# Editing a minibinder against a pentatricopeptide repeat protein

The target was the pentatricopeptide repeat-containing protein At5g43790-like from Rutidosis leptorrhynchoides, or possibly one domain of it.

Target sequence: MISGLASHGRCKEAIELFERMERCDLKPDEKTMTAVLSACRNMGWIDEGLSYFDKIKKVYKFRPTVQHYGCVVDLLARAGRLDDAEKFIKLMPVEPDAVLWRSLIWGCKVHGDTYRLERLIKHVEGLEIDDYDDCGTYVLLGNVLLGY

Starting binder: SMRAMVRSKARILIRLIPRLERISPEGFKQELRDLLREAKEVERTASLEGLITALYKFISIAERMEAQ

Predicted starting complex, target first:
């Protein structure tokens, strides 16, 4: 229920349902927290998203997934908090995928962080990301090179 | 300097073109090989106009591939 609401742009409804779940002492699982963090990302609720992410380990006592990290990184990148986004990437238990690097690169472009953008493009150039290579990624990279 | 920036971007493009070729349908592969030669010439000459032309071609190819 909560994840379906978040994916269809009903982010406030998803958060309200989650908060009701918490008040009833129902323990959220990984999918619920993905939906909650995704809702925060879509709404631009930075402090709330960071708070919910911290709760995963500290309150709900399970390890954040790659998807949980991805939502927070995307949230921070959209907000222009690019230093914080990179700090979160360093905490990830696995290598970031192409989608996550695209989110950070896009955030840098949108917010005019050209020094970081150039560094990230060179970093991604050196990675093996074959599993997630798509035409959209190359359209993005081409436009980024053209624009700065 | 402007010339150093052009060379830096051309080097990145030279590395990206073969990666795009790897995922491309056969009908785009020759276009991408031609573009690779063009990008290498841009690196040699440090031509800003050449870089812009090559980047527009790269974007165009990737967009046309995506539309398929």
């Amino acid at each position: 229920m909560i994840s379906g609401l978040a994916s269809h742009g009903r982010c406030k409804e998803a958060i309200e349902l989650f908060e009701r779940m918490e008040r009833c002492d129902l323990k959220p699982d990984e999918k619920t927290m993905t939906a909650v963090l995704s809702a925060c990302r879509n709404m631009g609720w930075i402090d709330e998203g960071l708070s919910y992410f911290d709760k995963i380990k500290k309150v709900y006592k399970f390890r954040p997934t790659v998807q949980h990290y991805g939502c927070v990184v995307d949230l921070l990148a959209r907000a222009g908090r690019l230093d914080d986004a990179e700090k979160f990437i360093k905490l990830m238990p696995v290598e970031p995928d192409a989608v996550l690097w695209r989110s950070l690169i896009w955030g840098c472009k949108v917010h005019g962080d050209t020094y970081r953008l150039e560094r990230l493009i060179k970093h991604v150039e050196g990675l093996e990301i074959d599993d997630y290579d798509d035409c959209g990624t190359y359209v993005l990279l081409g436009n980024v090179l053209l624009g700065y | 300097s402007m010339r150093a920036m052009v060379r830096s971007k051309a080097r990145i493009l030279i590395r990206l073109i073969p990666r795009l070729e790897r995922i491309s349908p056969e009908g785009f592969k020759q276009e991408l090989r031609d573009l690779l030669r063009e990008a290498k010439e841009v690196e040699r000459t440090a031509s800003l106009e050449g870089l812009i032309t090559a980047l527009y071609k790269f974007i165009s190819i990737a967009e046309r591939m995506e539309a398929q």

All structures and binding outcomes here were predicted computationally, and none was measured.

## The helices facing target Tyr138 and Leu146

The first mutant combined M5K, L20F and Y56R. On the binder's helix 1, Met5 had no stable partner and Leu20 rested on target Tyr138, while Tyr56 on helix 3 lay against target Leu146. (All residues numbered above 100 here are the target's, and the rest are the binder's.)

In silico, affinity was on par with the starting design, which was kept. Phe20 still met Tyr138, Arg19 lost its contact with that ring, Arg56 only grazed Leu146, and Lys5 found no partner. Close packing at position 56 may therefore be dispensable.

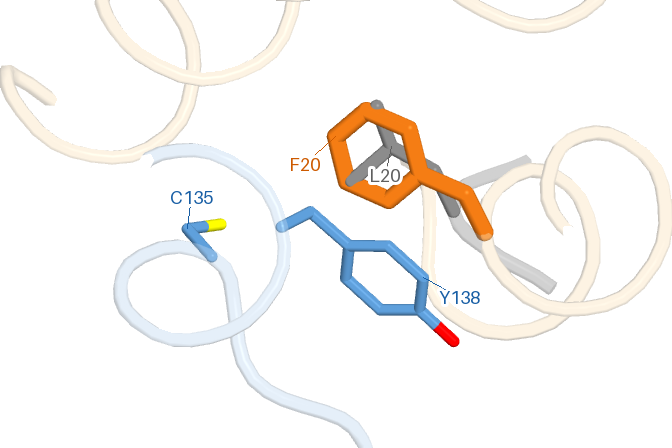
L20F beside target Cys135 and Tyr138, with the old side chain gray, the new one orange and target residues blue. Here and below, any dashes link polar atoms that lie close in one sampled model; the discussion ignores those that don't recur across predictions.

Next came K9E, R19H and L55K. Lys9 had packed against Leu145 and Tyr148 and hydrogen-bonded to their backbone. Arg19 had bonded to the backbone of Glu125 and Leu127 and touched Tyr138, and Leu55 had covered Leu145 and Leu146.

With these edits, predicted binding got far worse, and no reliable complex emerged. Burying lysine against leucines is probably costly, as is losing long hydrogen-bond donors, but the effects could not be separated.

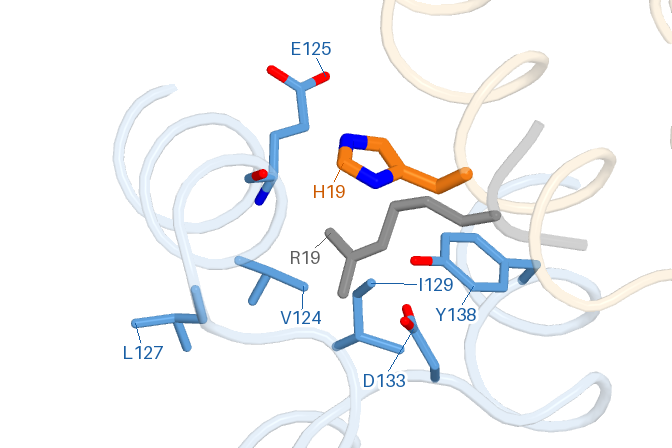
R19H with target Glu125, Leu127 and Tyr138.

## The edges at target Glu118, Cys135 and Tyr148

S8R, I52Q, M65R and E66S were also made on the starting design. Ser8 had only brushed Glu118, Ile52 had leaned on Leu146, and Met65 and Glu66 had met Cys135.

What this mutant did to modelled binding was improve it, making it the best design so far. Arg8 formed a salt bridge with Glu118, and Gln52 and Arg65 kept their predecessors' partners. Ser66 hardly reached Cys135, and Phe58 lost contact with Gly142. The new charge pair is a plausible reason for the gain, although it was never tested alone.

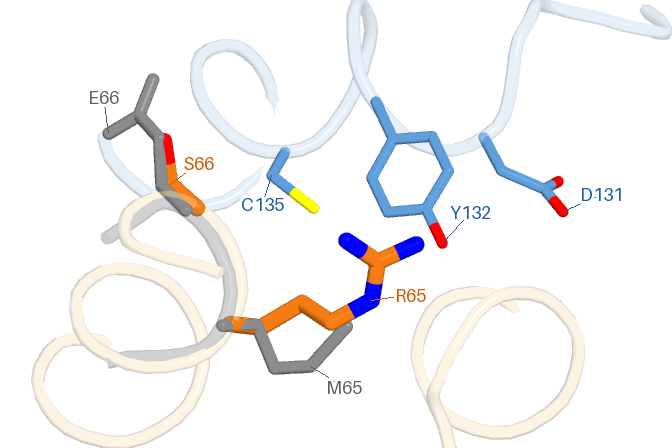
E66S and M65R near target Asp131, Tyr132 and Cys135, with the old binder overlaid on the new pose.

On that background came K9G, L20F and L48E. Lys9 had held Leu145 and Tyr148, Leu20 had touched Tyr138, and Leu48 had made no lasting contact.

Computed affinity improved greatly, and this became the best design so far. Gly9 gave up the lysine's hydrogen bonds, yet Met5 and Leu51 now packed against Tyr148, which Glu48 also grazed. Phe20 spanned Cys135 and Tyr138, Arg15 gained Lys122, and Arg19 came off Tyr138.

Removing the lysine may have let Tyr148 settle between the binder's helices. Phe20 may have helped too, though it had brought no evident gain alongside different edits in the first mutant.

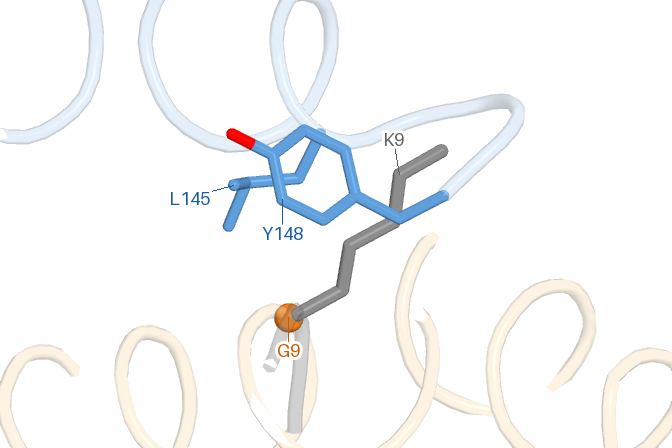
K9G beside target Leu145 and Tyr148.

## Target Glu125 and the hydrophobic face beside it

V6K, R15D and L55F followed. Val6 had skimmed Tyr148, Arg15 had lain along Lys122 and formed a salt bridge with Glu125, and Leu55 had sat on Leu145 and Leu146.

Here predicted binding got much worse, with no dependable pose. Aspartate would likely repel Glu125, and phenylalanine might crowd a site that fitted leucine.

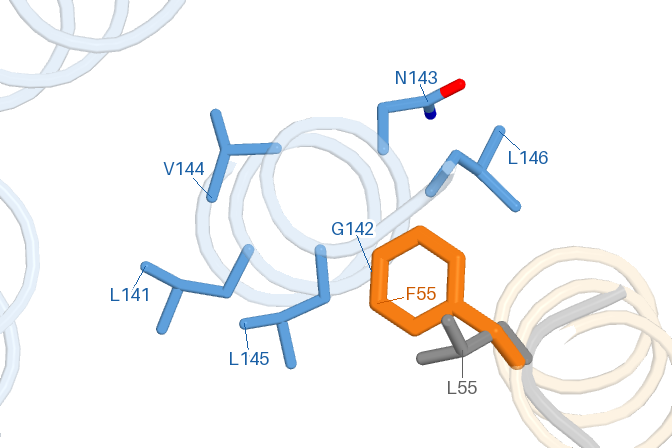
L55F overlaid on the earlier pose, near target Gly142, Leu145 and Leu146.

Another mutant carried I23V, E63L and R65E. In the best design so far, Ile23 touched Asp130, Glu63 touched Val139, and Arg65 touched Cys135.

The effect on modelled binding was a sharp reduction, and the binder's placement became uncertain. Glu65 may have been unwelcome near the target's aspartate-rich loop, though the other edits could also have cost packing.

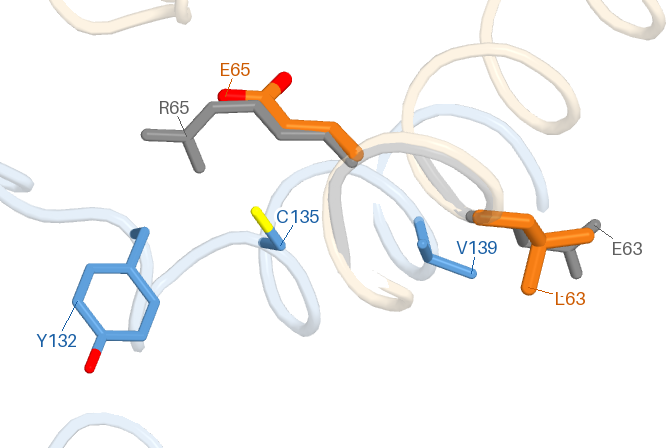
E63L and R65E overlaid on the earlier pose, near target Tyr132, Cys135 and Val139.

M5I, L16I, R19Y and R65Y were tried together. Met5 had contacted Tyr148, Leu16 had met Glu125 and Leu141, Arg19 had bonded to the Glu125 backbone, and Arg65 had rested on Cys135.

In silico, affinity fell far below the best design so far, leaving no trustworthy structure. Tyrosine probably could not reproduce arginine's backbone bond, and beta-branched isoleucines may have fitted poorly.

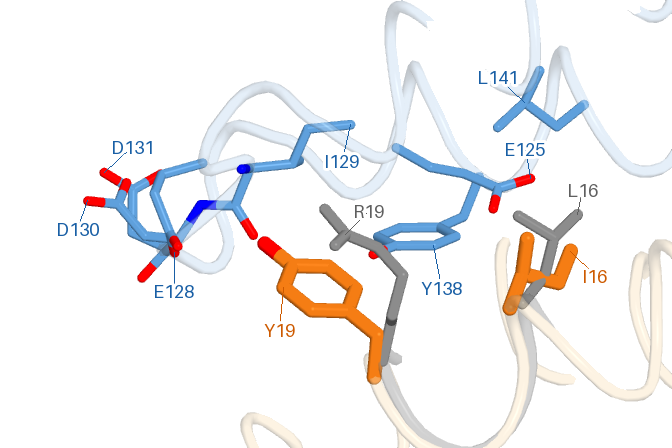
L16I and R19Y on the earlier pose, with target Glu125, Tyr138 and Leu141.

Then came L13R, R15S, Q52L and F58L. Leu13 had grazed Leu145, Arg15 had paired with Glu125, and Phe58 lay over Tyr138 and, once again, Gly142. Gln52 touched Leu146 and by now also hydrogen-bonded to the backbone of Gly147 and Tyr148.

For this set, expected binding got far worse, without a settled pose. Ser15 cannot form a salt bridge and Leu52 has no side-chain donor, so lost polar contacts are one likely cause.

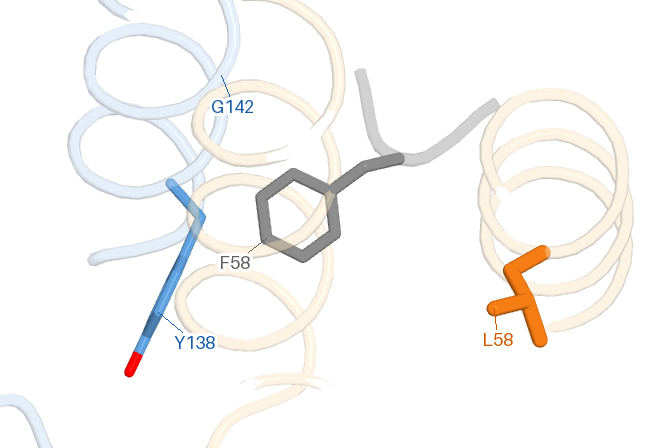
F58L on the earlier pose, with target Tyr138 and Gly142.

The next edits were I12F, R19Y and I59L. Ile12 had fitted against Glu118 and Leu145, Arg19 against Glu125, and Ile59 against Gly142, Asn143 and Leu146.

What they did to predicted binding was cut it severely, and no credible complex formed. A ring may be too bulky at position 12, and Arg19's hydrogen-bonding group was again missing.

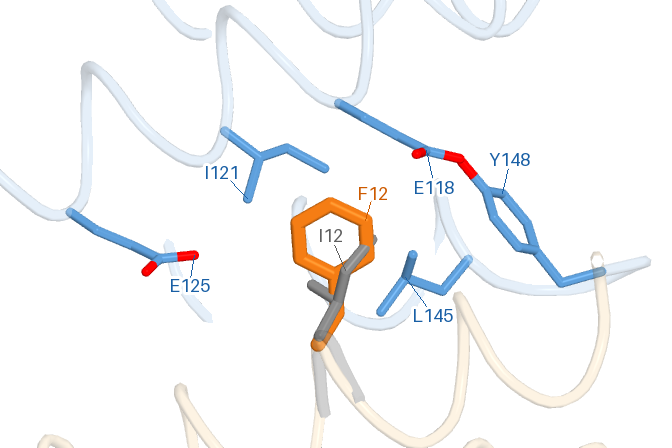
I12F on the earlier pose, among target Glu118, Ile121 and Leu145.

I12L, R15Y, L55N and A62H altered both contact helices. Ile12 and Leu55 had shared Leu145, Arg15 had paired with Glu125, and Ala62 had nestled against Tyr138 and Val139.

Computed affinity declined steeply, and the binder could not be placed reliably. Histidine probably needed more room than alanine's site offered, while asparagine would put a polar group against the target's leucines.

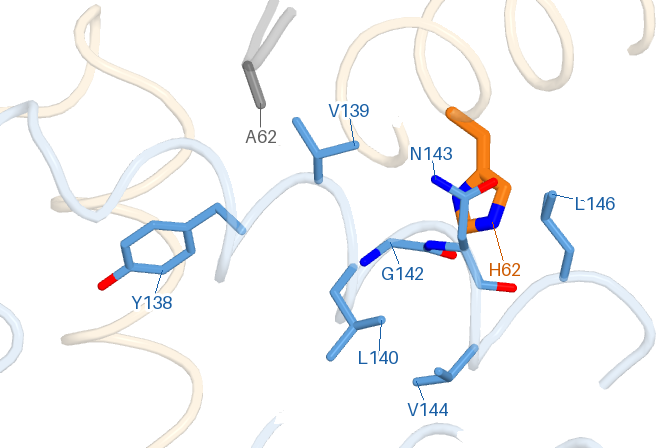
A62H on the earlier pose, facing target Tyr138, Val139 and Gly142.

## Around target Cys135 and Tyr138

In the S47D, T53V and R65Q mutant, only Arg65 had had a regular partner, Cys135. Ser47 sat in a loop and Thr53 on helix 3.

Predicted binding stayed about where it was, and the edits were not carried forward. Gln65 still met Cys135, Asp47 and Val53 stayed off the target, and Gln52 lost its packing with Leu146. Position 65 apparently did not require a positive charge.

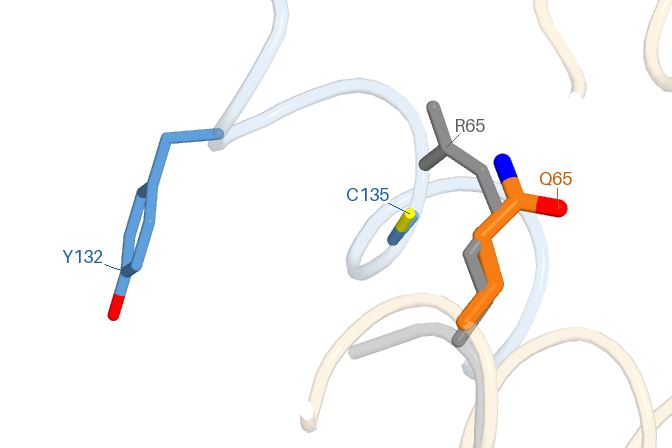
R65Q beside target Tyr132 and Cys135.

L13I, R15K, F58M and R65I came next. Leu13 had brushed Leu145, Arg15 had engaged Lys122 and Glu125, Phe58 had covered Tyr138 and Gly142, and Arg65 had met Cys135.

Their effect was to reduce modelled binding greatly, with no clear pose to explain why. Lysine kept the charge and methionine the hydrophobicity, so side-chain shape may have mattered.

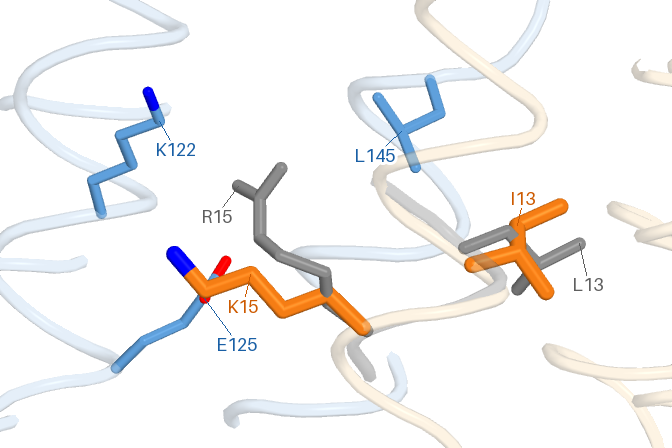
R15K and L13I on the earlier pose, with target Lys122, Glu125 and Leu145.

R19M, F58K and R65Q replaced residues that had contacted Glu125, the Tyr138 and Gly142 patch, and Cys135, respectively.

In silico, affinity dropped far below the best design so far, and the pose was unresolved. Because R65Q had been tolerated before, suspicion falls on the lost hydrogen bond at position 19, the charge replacing the ring at 58, or both.

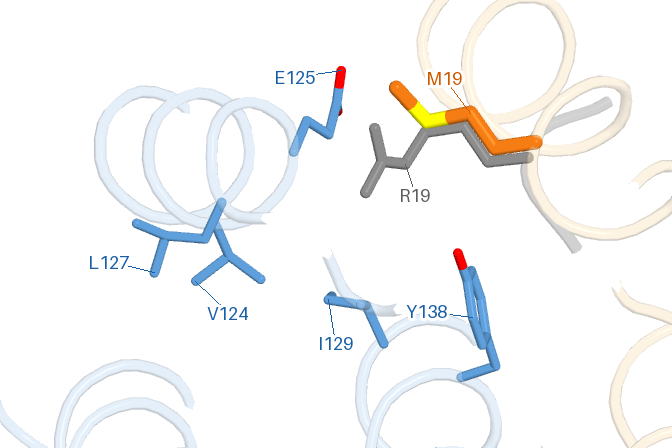
R19M on the earlier pose, near target Glu125, Leu127 and Tyr138.

V6I, F20I and F58V were then combined. Val6 had lightly touched Tyr148, while Phe20 and Phe58 had shared Tyr138 and reached Cys135 and Gly142, respectively.

With these, predicted binding got much worse, and no convincing complex appeared. Smaller branched side chains probably could not cover the surface around Tyr138 as the rings had.

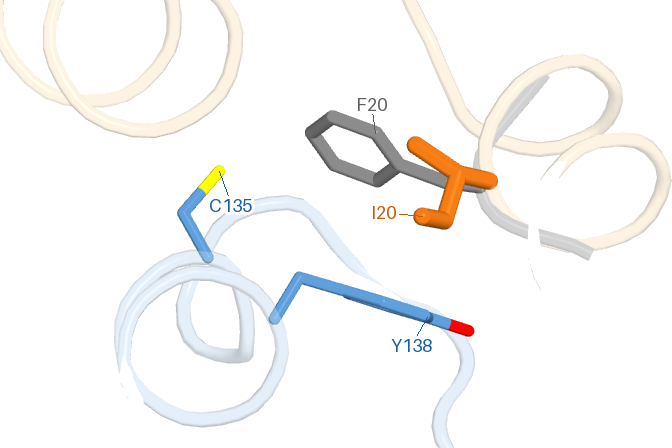
F20I on the earlier pose, with target Cys135 and Tyr138.

## Binder helix 1 and target Tyr148

R8H, I12V and R19N all shortened side chains. Arg8 had formed the salt bridge to Glu118, Ile12 had touched Glu118 and Leu145, and Arg19 had bonded to the Glu125 backbone.

What this did to computed binding was weaken it greatly. His8 hydrogen-bonded to Glu118 and touched Tyr148, Val12 kept only Leu145, and Asn19 scarcely reached Glu125 or Tyr138. Met5 and Leu51 left Tyr148, and Gln52 left Leu146, suggesting that the shorter residues loosened the wider fit.

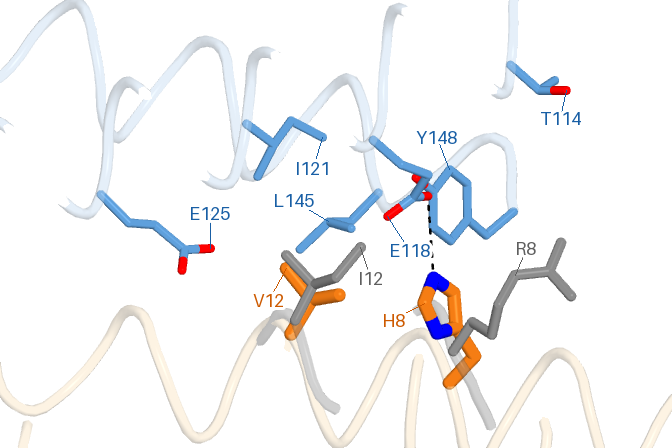
I12V and R8H with target Glu118, Leu145 and Tyr148.

G9K, F20L, Q52I and R65M restored starting residues. Gly9 had grazed Leu145 and Tyr148, Phe20 had spanned Cys135 and Tyr138, Gln52 had held Leu146 through Tyr148, and Arg65 had touched Cys135.

Here predicted binding got far worse. Lys9 regained its backbone bonds and Arg19 returned to Tyr138, but Leu51 lost Tyr148 and Arg15 lost Lys122. Leu20 kept only Tyr138, Ile52 only Leu146, and Met65 stayed on Cys135. The lysine's bonds apparently could not offset what was lost elsewhere.

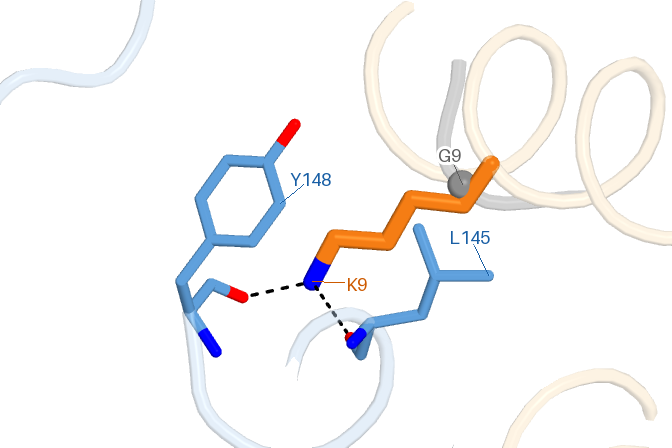
G9K beside target Leu145 and Tyr148.

## The whole interface

The best design overall carried S8R, K9G, L20F, L48E, I52Q, M65R and E66S. It had a confidently modelled interface and was predicted to bind far better than the start.

Final binder: SMRAMVRRGARILIRLIPRFERISPEGFKQELRDLLREAKEVERTASEEGLQTALYKFISIAERRSAQ

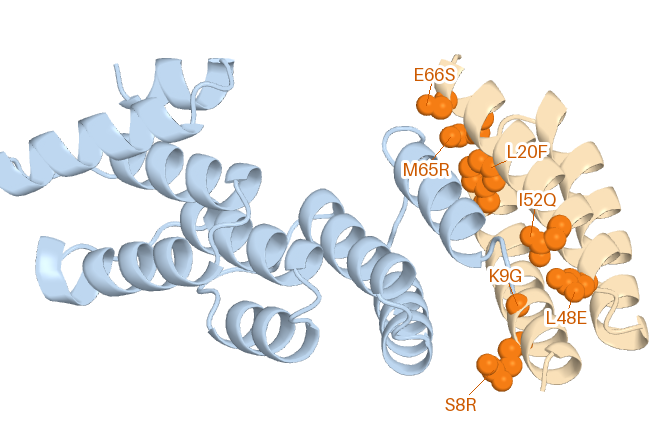
The final complex, with the target pale blue, the binder pale orange and side chains that differ from the start as orange spheres.

The predictions favor a closely fitted hydrophobic center: aliphatic Ile12, Leu16, Leu55 and Ile59 over target Leu141, Leu145 and Leu146, with aromatic Phe20 and Phe58 and a small Ala62 around Tyr138. Alongside it, they favor long arginines at binder positions 8, 15 and 19, reaching Glu118, the Glu125 side chain and the Glu125 backbone. Around target Tyr148, the preferred combination was a tiny Gly9, hydrophobic Met5 and Leu51, and a hydrogen-bonding Gln52. Position 65 accepted arginine or glutamine.

They disfavor acidic residues facing the target's acidic patches, polar or charged residues at 55 and 58, extra bulk at 12 and 62, smaller replacements for the phenylalanines, and losing Arg15 or Arg19. Every mutant carried several edits, so each single-position preference remains an inference.